Interviewer: The target is a PadR family transcriptional regulator from Methanomassiliicoccales.

Target sequence: MIGKPHMYKGNRISPSQLIMLIKLADRPMYGYELLKALREDYHGVWDPQTGAVYPALRRLQEHGLLSVENKEGKDHYSLTPEGEAWLDETLATISSEILFMSRTMEVMGRAYLARKGEVENFIPLDERSPEERLKHLWVVRDGVRNNLRMLEAHISELEGELNQ

Starting minibinder: SKMTKEELLEYLEEIVRQSNAIFDRYRAGFEQDDDFSDEARQNFIDILEGARLGFKMTADFLLNLFRAL

Predicted structure:
Amino acid sequence: MIGKPHMYKGNRISPSQLIMLIKLADRPMYGYELLKALREDYHGVWDPQTGAVYPALRRLQEHGLLSVENKEGKDHYSLTPEGEAWLDETLATISSEILFMSRTMEVMGRAYLARKGEVENFIPLDERSPEERLKHLWVVRDGVRNNLRMLEAHISELEGELNQ
Amino acid sequence: SKMTKEELLEYLEEIVRQSNAIFDRYRAGFEQDDDFSDEARQNFIDILEGARLGFKMTADFLLNLFRAL
């Protein structure tokens, strides 16, 4: 079933909470370190404030995904073993969805080549020769290059507007 | 294990529909996130919809080439 929300023991884990868990999986942090890391990583997108972040951290601790240790007079956050296990499963699901979308592009490119007569039969992706997979990747690469050119043109247009 | 053109087209269109459902689920997650400010929520939604647009443009391009054959 595609699209199930991210849940832990009946509690919904929001995207902001998931991002916080991912950052804390890199290493344990003080709250101020986490805020700094989020502001740097999401500059221009998300400017998290203490009034939102600390209550979210408390909720994650209450759910059992984080533990808190007082170190040098400050709260130091780390993932519990349960938090690490849950995050690993959740990231595996997200990775599978990304890979599914990537395979969608490969299947479409392969179907195109089959209709042009360059491939006699539809063959499952896992069973294709390295040469056939490479030809498909070239089609995907060309599509990505086209999307990049379109994005760069839009950026240039906006930069021209800002220089007026 | 040969598929007709019509069977393959239906399969590809179903994959596109399932991919859009994934984008819809992630969008709903951002929309329901009370810990984001309204600006941050909209920024994440805009980024997600940009990714959907890139997927859709590529998928539409390939489907149209396939239909033309």
């Amino acid at each position: 079933m595609i699209g199930k929300p991210h849940m832990y023991k009946g509690n919904r884990i929001s995207p902001s909470q998931l991002i916080m868990l991912i950052k804390l999986a890199d290493r344990p942090m003080y709250g101020y370190e986490l805020l700094k890391a989020l502001r740097e990583d999401y500059h221009g997108v998300w400017d998290p404030q203490t009034g939102a972040v600390y209550p979210a951290l408390r909720r994650l601790q209450e759910h059992g995904l984080l533990s808190v240790e007082n170190k040098e007079g400050k709260d130091h956050y780390s993932l519990t073993p349960e938090g690490e296990a849950w995050l690993d499963e959740t990231l595996a699901t997200i990775s599978s969805e990304i890979l599914f979308m990537s395979r969608t592009m490969e299947v479409m490119g392969r179907a195109y080549l089959a209709r042009k007569g360059e491939v006699e039969n539809f063959i499952p992706l896992d069973e294709r020769s390295p040469e056939e997979r490479l030809k498909h990747l070239w089609v995907v690469r060309d599509g990505v290059r086209n999307n990049l050119r379109m994005l760069e043109a839009h950026i240039s247009e906006l930069e021209g507007e800002l220089n007026q | 294990s040969k598929m007709t053109k019509e069977e393959l087209l239906e399969y590809l269109e179903e994959i596109v529909r399932q991919s859009n459902a994934i984008f819809d689920r992630y969008r709903a997650g951002f929309e329901q996130d009370d810990d984001f400010s309204d600006e941050a929520r909209q920024n994440f939604i805009d980024i997600l919809e940009g990714a959907r647009l890139g997927f859709k443009m590529t998928a539409d391009f390939l489907l149209n080439l396939f239909r033309a054959l």

Designer: Every structure and every shift in binding here is predicted, not measured.

Interviewer: Is the Tyr11→Leu variant a stronger binder?

Designer: No, it's predicted to bind about as well. Binder Tyr11 rests against target Val107, while leucine finds no steady partner, so that contact seems dispensable. The starting design remains the running best.

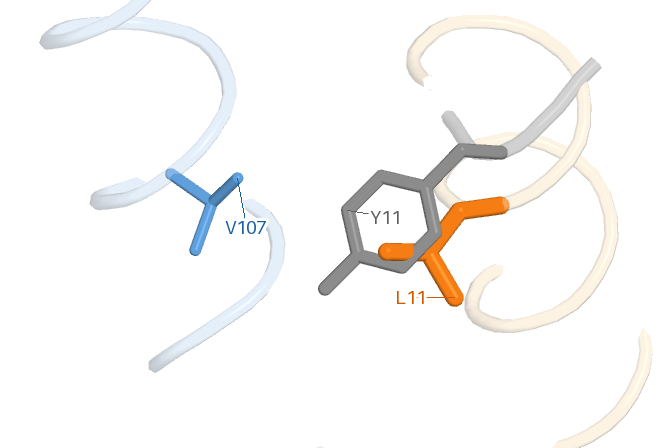
Tyr11→Leu beside target Val107, with the old side chain gray, the new one orange and the target blue. These views use one predicted model apiece and draw its polar contacts as dashes; the discussion ignores those that don't recur across predictions.

Interviewer: Is Leu8→Glu + Phe36→Leu worth pursuing?

Designer: Yes, it's predicted to bind better. In the binder's first helix, position 8 trades packing on target Ala111 for a salt bridge with Arg115. In the binder's loop, Leu36 keeps target Ser16 and Trp46 but loses Pro15. The charge pairing may explain the gain, though neither change is isolated. Both carry forward.

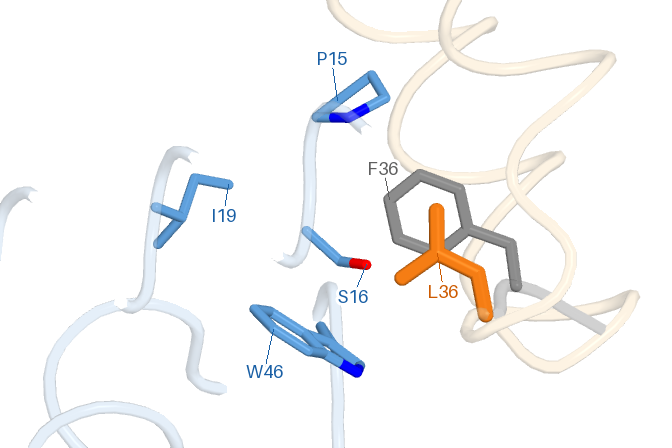
Phe36→Leu with target Pro15, Ser16 and Trp46.

Interviewer: Is Thr58→Gln likely to strengthen binding?

Designer: Yes, the predicted gain is large. From the binder's second helix, both side chains touch target Met105 and hydrogen-bond to Asn147. Glutamine also reaches target Gly143 and bonds to the backbone of Val140, so its extra length probably puts the amide where it can do more. It joins the running best.

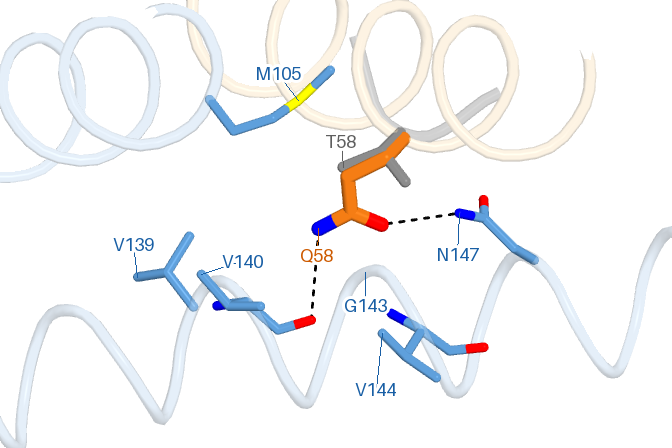
Thr58→Gln with target Met105, Val140, Gly143 and Asn147.

Interviewer: How does Gln18→Glu + Phe66→Ile compare with the running best?

Designer: It probably underperforms. Binder position 18 loses target Ile2 and puts a charge against Phe100. Binder position 66 leaves target Ala111 and Arg115 for Tyr112. Either the charge or the missing ring could be responsible.

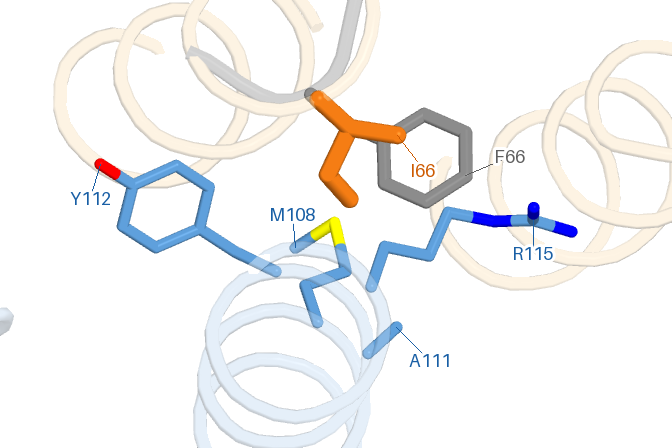
Phe66→Ile with target Ala111, Tyr112 and Arg115.

Interviewer: Evaluate Leu62→Tyr: better, worse or equivalent?

Designer: Equivalent, by prediction. On the binder's second helix, tyrosine keeps target Met105 and Met108 and adds Gly109 and Val139. Touching more surface brings no evident benefit, so leucine stays.

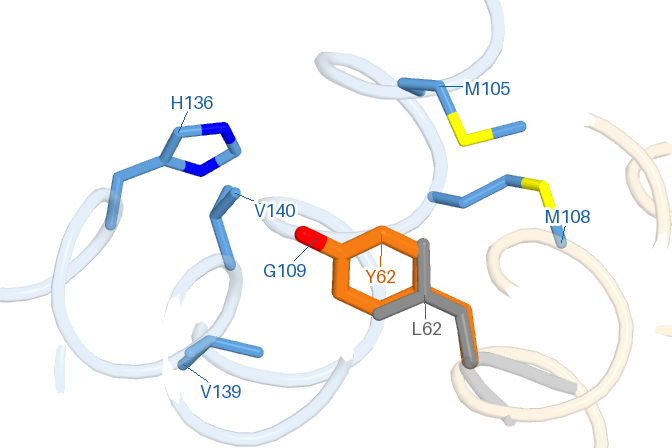
Leu62→Tyr with target Met105, Met108, Gly109 and Val139.

Interviewer: Does Ser1→Asn + Leu65→Gly make a stronger binder?

Designer: No, it's predicted to be weaker. Neither residue at binder position 1 holds a target contact. Binder Leu65 lies against target Tyr112, which glycine hardly reaches. Glycine probably costs packing and may also loosen the helix.

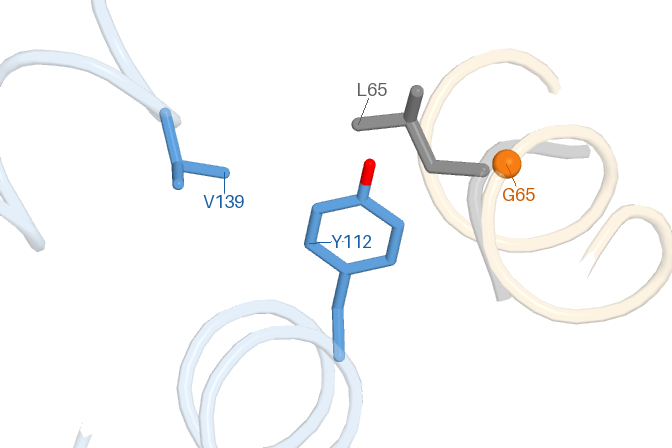
Leu65→Gly with target Tyr112 and Val139.

Interviewer: Is Ala51→Phe + Gln58→Thr worth pursuing?

Designer: No, it's expected to bind worse. Binder position 51 has no steady target contact either way. Threonine at 58 keeps target Met105 and Asn147 but gives up Gly143 and the Val140 backbone bond. That fits the earlier benefit of glutamine alone.

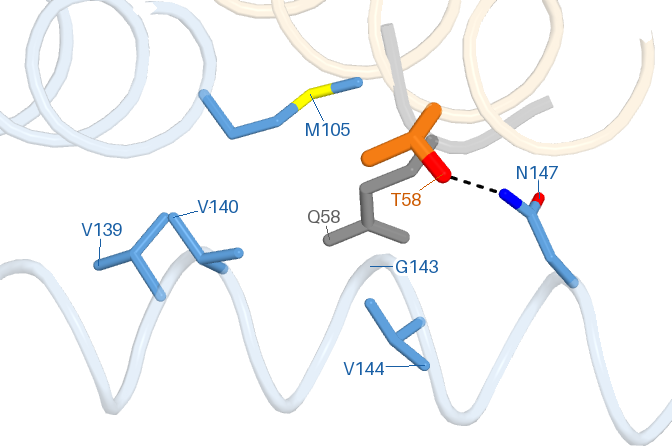
Gln58→Thr with target Met105, Val140, Gly143 and Asn147.

Interviewer: Is Gly29→Val + Leu69→Tyr likely to strengthen binding?

Designer: No, it's predicted to weaken it. Binder Val29 meets target Pro5 and Pro15, where glycine only brushes Arg12 and Pro15. At the binder's tail, Tyr69 keeps target Tyr112 and Lys116 but loses Arg115, as does the backbone of binder Met3. Those losses may outweigh the new packing.

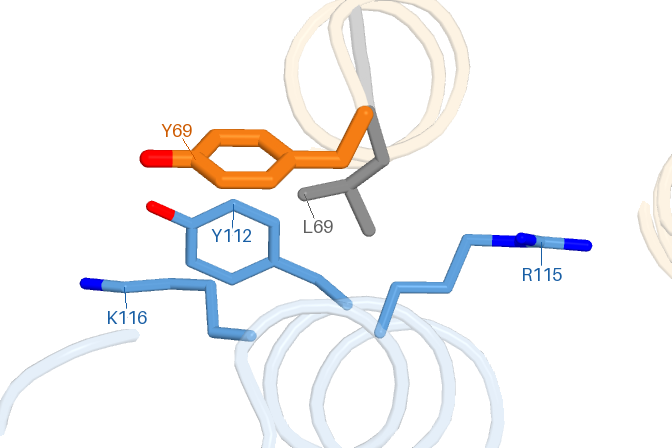
Leu69→Tyr with target Tyr112, Arg115 and Lys116.

Interviewer: How does Ala59→Glu + Leu65→Val compare with the running best?

Designer: It probably underperforms by a wide margin. Binder Ala59 grazes target Met105 and Met108. Glutamate grazes target Thr104 and Met108 with no partner for its charge, a plausible penalty in such greasy surroundings. Binder Val65 still meets target Tyr112, but valine suits helices less well and may share the blame.

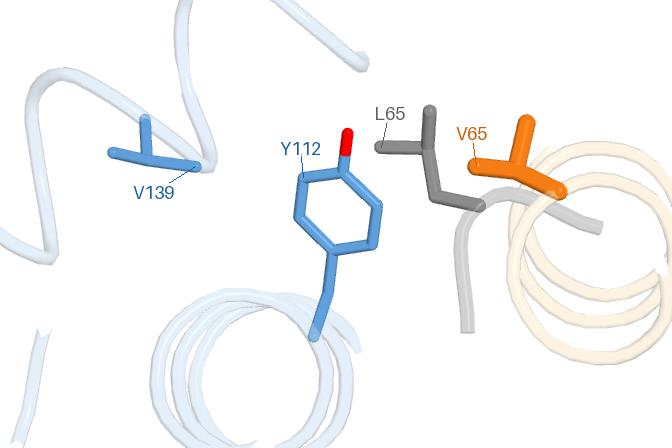
Leu65→Val with target Tyr112 and Val139.

Interviewer: Evaluate Ile15→Met + Lys56→Asn: better, worse or equivalent?

Designer: Better, by prediction. In the binder's first helix, Met15 meets target Phe100, Thr104 and Val107 just as isoleucine does, while binder Leu12 gains target Val107. Binder position 56 has no steady contact either way. Flexible methionine may fit more comfortably, but the contacts don't settle the cause. Both changes carry forward.

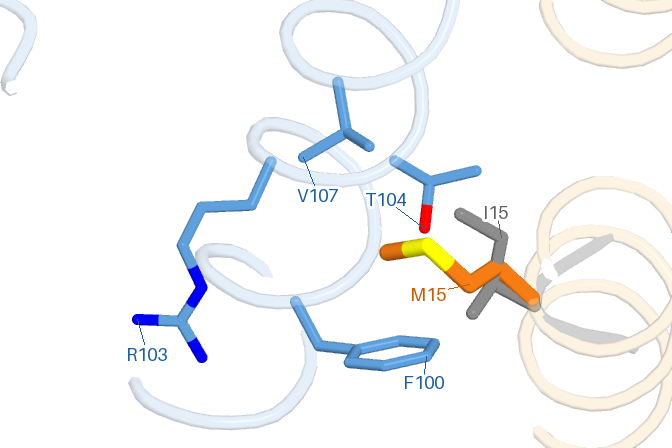
Ile15→Met with target Phe100, Thr104 and Val107.

Interviewer: Is the Phe23→Leu + Asp35→Leu variant a stronger binder?

Designer: No, modelled binding is about the same. Binder position 23 keeps target Met101. In the binder's loop, position 35 swaps a salt bridge with target Arg59 for packing on Gln17 and Ala56, possibly an even trade. Neither change is kept.

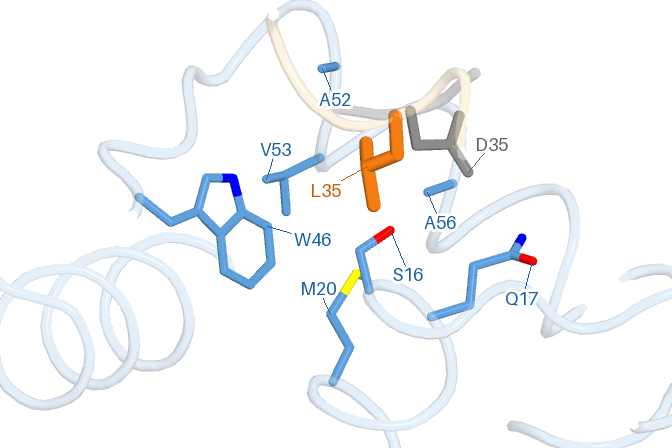
Asp35→Leu with target Gln17 and Ala56.

Interviewer: Is Asn43→Ile + Phe55→Val worth pursuing?

Designer: No, it's predicted to bind far worse. Both sit in the binder's second helix. Isoleucine still touches target Val45 but cannot make asparagine's hydrogen bond to its backbone. Binder Phe55 covers target Met101, Thr104 and Met105, whereas valine scarcely reaches Met105. Either loss could matter.

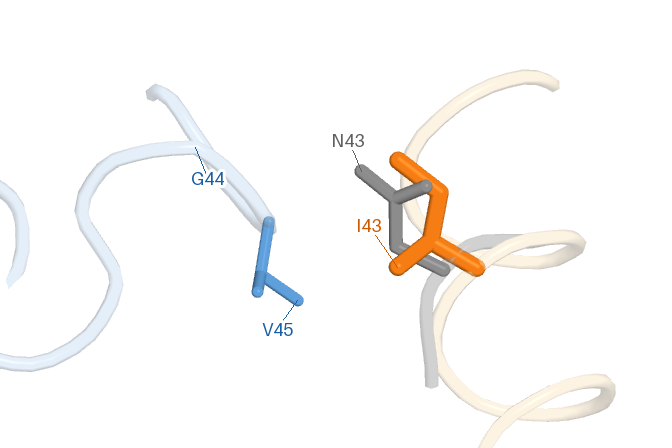
Asn43→Ile with target Gly44 and Val45.

Interviewer: Is Gln18→Ile + Ala59→Phe likely to strengthen binding?

Designer: No, weaker binding is expected. Binder position 18 keeps target Phe100, and binder Phe59 now presses on target Met108. However, binder Leu12, Val16 and Ser19 lose contacts with target Ala111, Met108 and Thr104, respectively. The ring may be nudging the first helix aside.

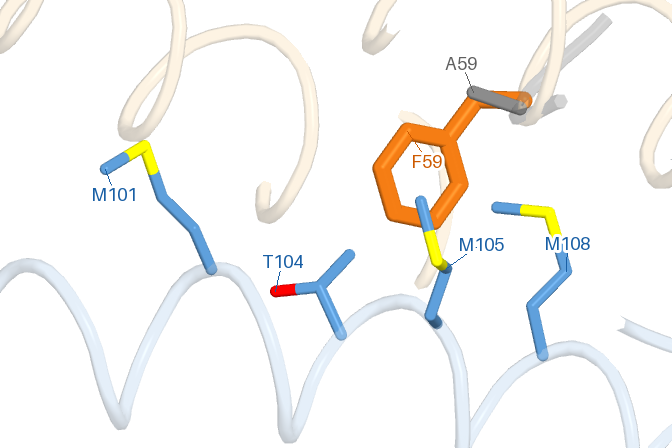
Ala59→Phe with target Thr104, Met105 and Met108.

Interviewer: How does Glu8→Leu + Met15→Leu compare with the running best?

Designer: It probably underperforms. Binder Leu8 only skims target Ala111, and target Arg115 loses both the salt bridge and its bonds to the backbone of binder Met3 and Thr4. Binder Leu15 keeps methionine's partners, which points toward position 8 without proving it.

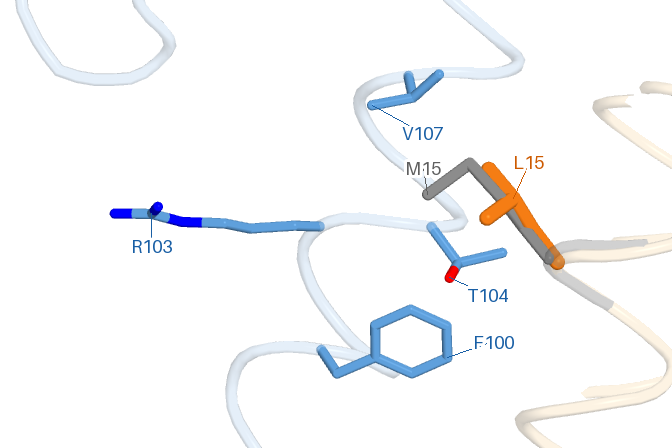
Met15→Leu with target Phe100, Thr104 and Val107.

Interviewer: Evaluate Phe30→Ile + Ala59→Tyr: better, worse or equivalent?

Designer: Equivalent, as modelled. Binder position 30 largely lets go of target Pro15. Binder Tyr59 lies against target Thr104, Met105 and Met108 and hydrogen-bonds to the backbone of Met101. Gains and losses may cancel, but bulk at 59 can apparently be tolerated. The running best stays.

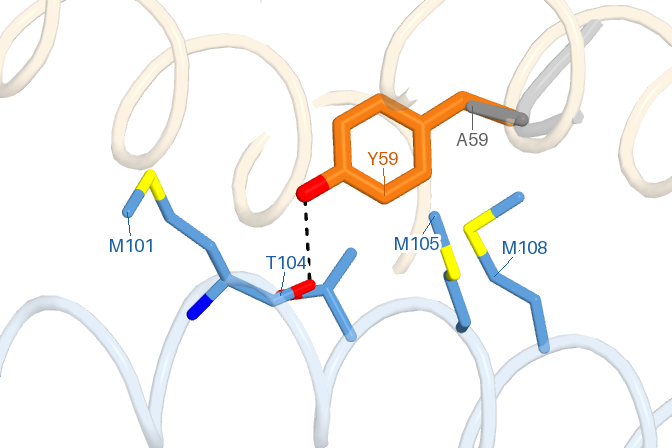
Ala59→Tyr with target Met101, Thr104, Met105 and Met108.

Interviewer: Does Lys5→Leu + Leu65→Gly make a stronger binder?

Designer: No, it's predicted to be weaker. Binder Leu5 settles against target Arg115, which lysine only brushes, but binder Glu8 loses its salt bridge there. Binder Gly65 again nearly abandons target Tyr112. Both effects could contribute.

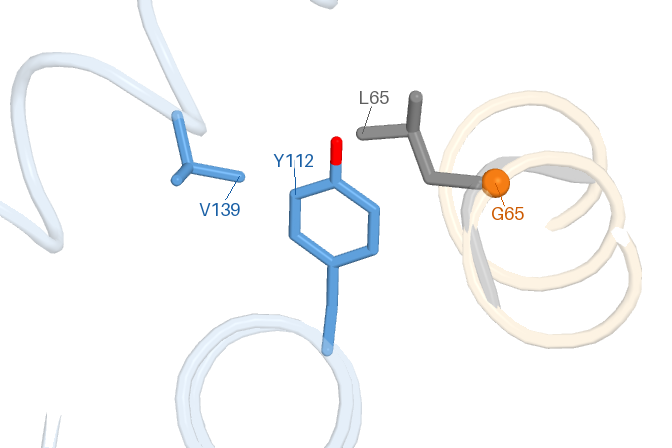
Leu65→Gly with target Tyr112 and Val139.

Interviewer: Which design comes out best overall?

Designer: The one carrying Leu8→Glu + Ile15→Met + Phe36→Leu + Lys56→Asn + Thr58→Gln, predicted to bind far better than the start.

Its sequence: SKMTKEEELEYLEEMVRQSNAIFDRYRAGFEQDDDLSDEARQNFIDILEGARLGFNMQADFLLNLFRAL

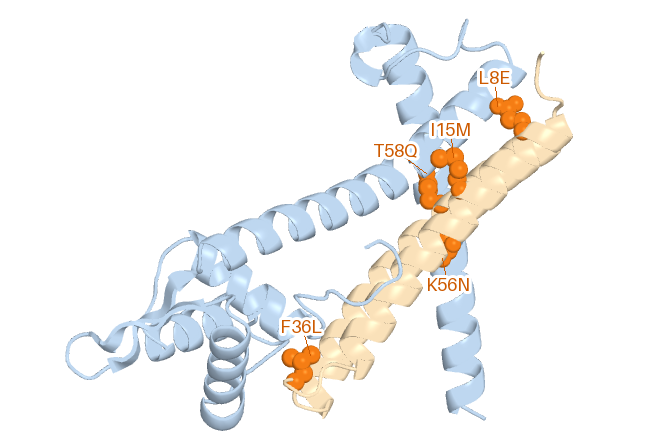
The final complex, with the target pale blue, the binder pale orange and side chains that differ from the start as orange spheres.

Interviewer: What does this target want from a binder?

Designer: The predictions most clearly favor glutamine at binder position 58, reaching target Asn147 and the Val140 backbone. From paired changes, they also favor binder Glu8 beside target Arg115, binder Met15 against target Phe100, Thr104 and Val107, and binder Asn43 bonding to target Val45's backbone.

They favor substantial hydrophobic side chains along the target helix from Met101 to Lys116, supplied by binder Phe55, Leu65, Phe66 and Leu69. Binder positions 11 and 62 look more forgiving. They argue against shrinking binder position 55, placing glycine at 65 or putting an unpaired charge at 59, though each of those comes with a second change.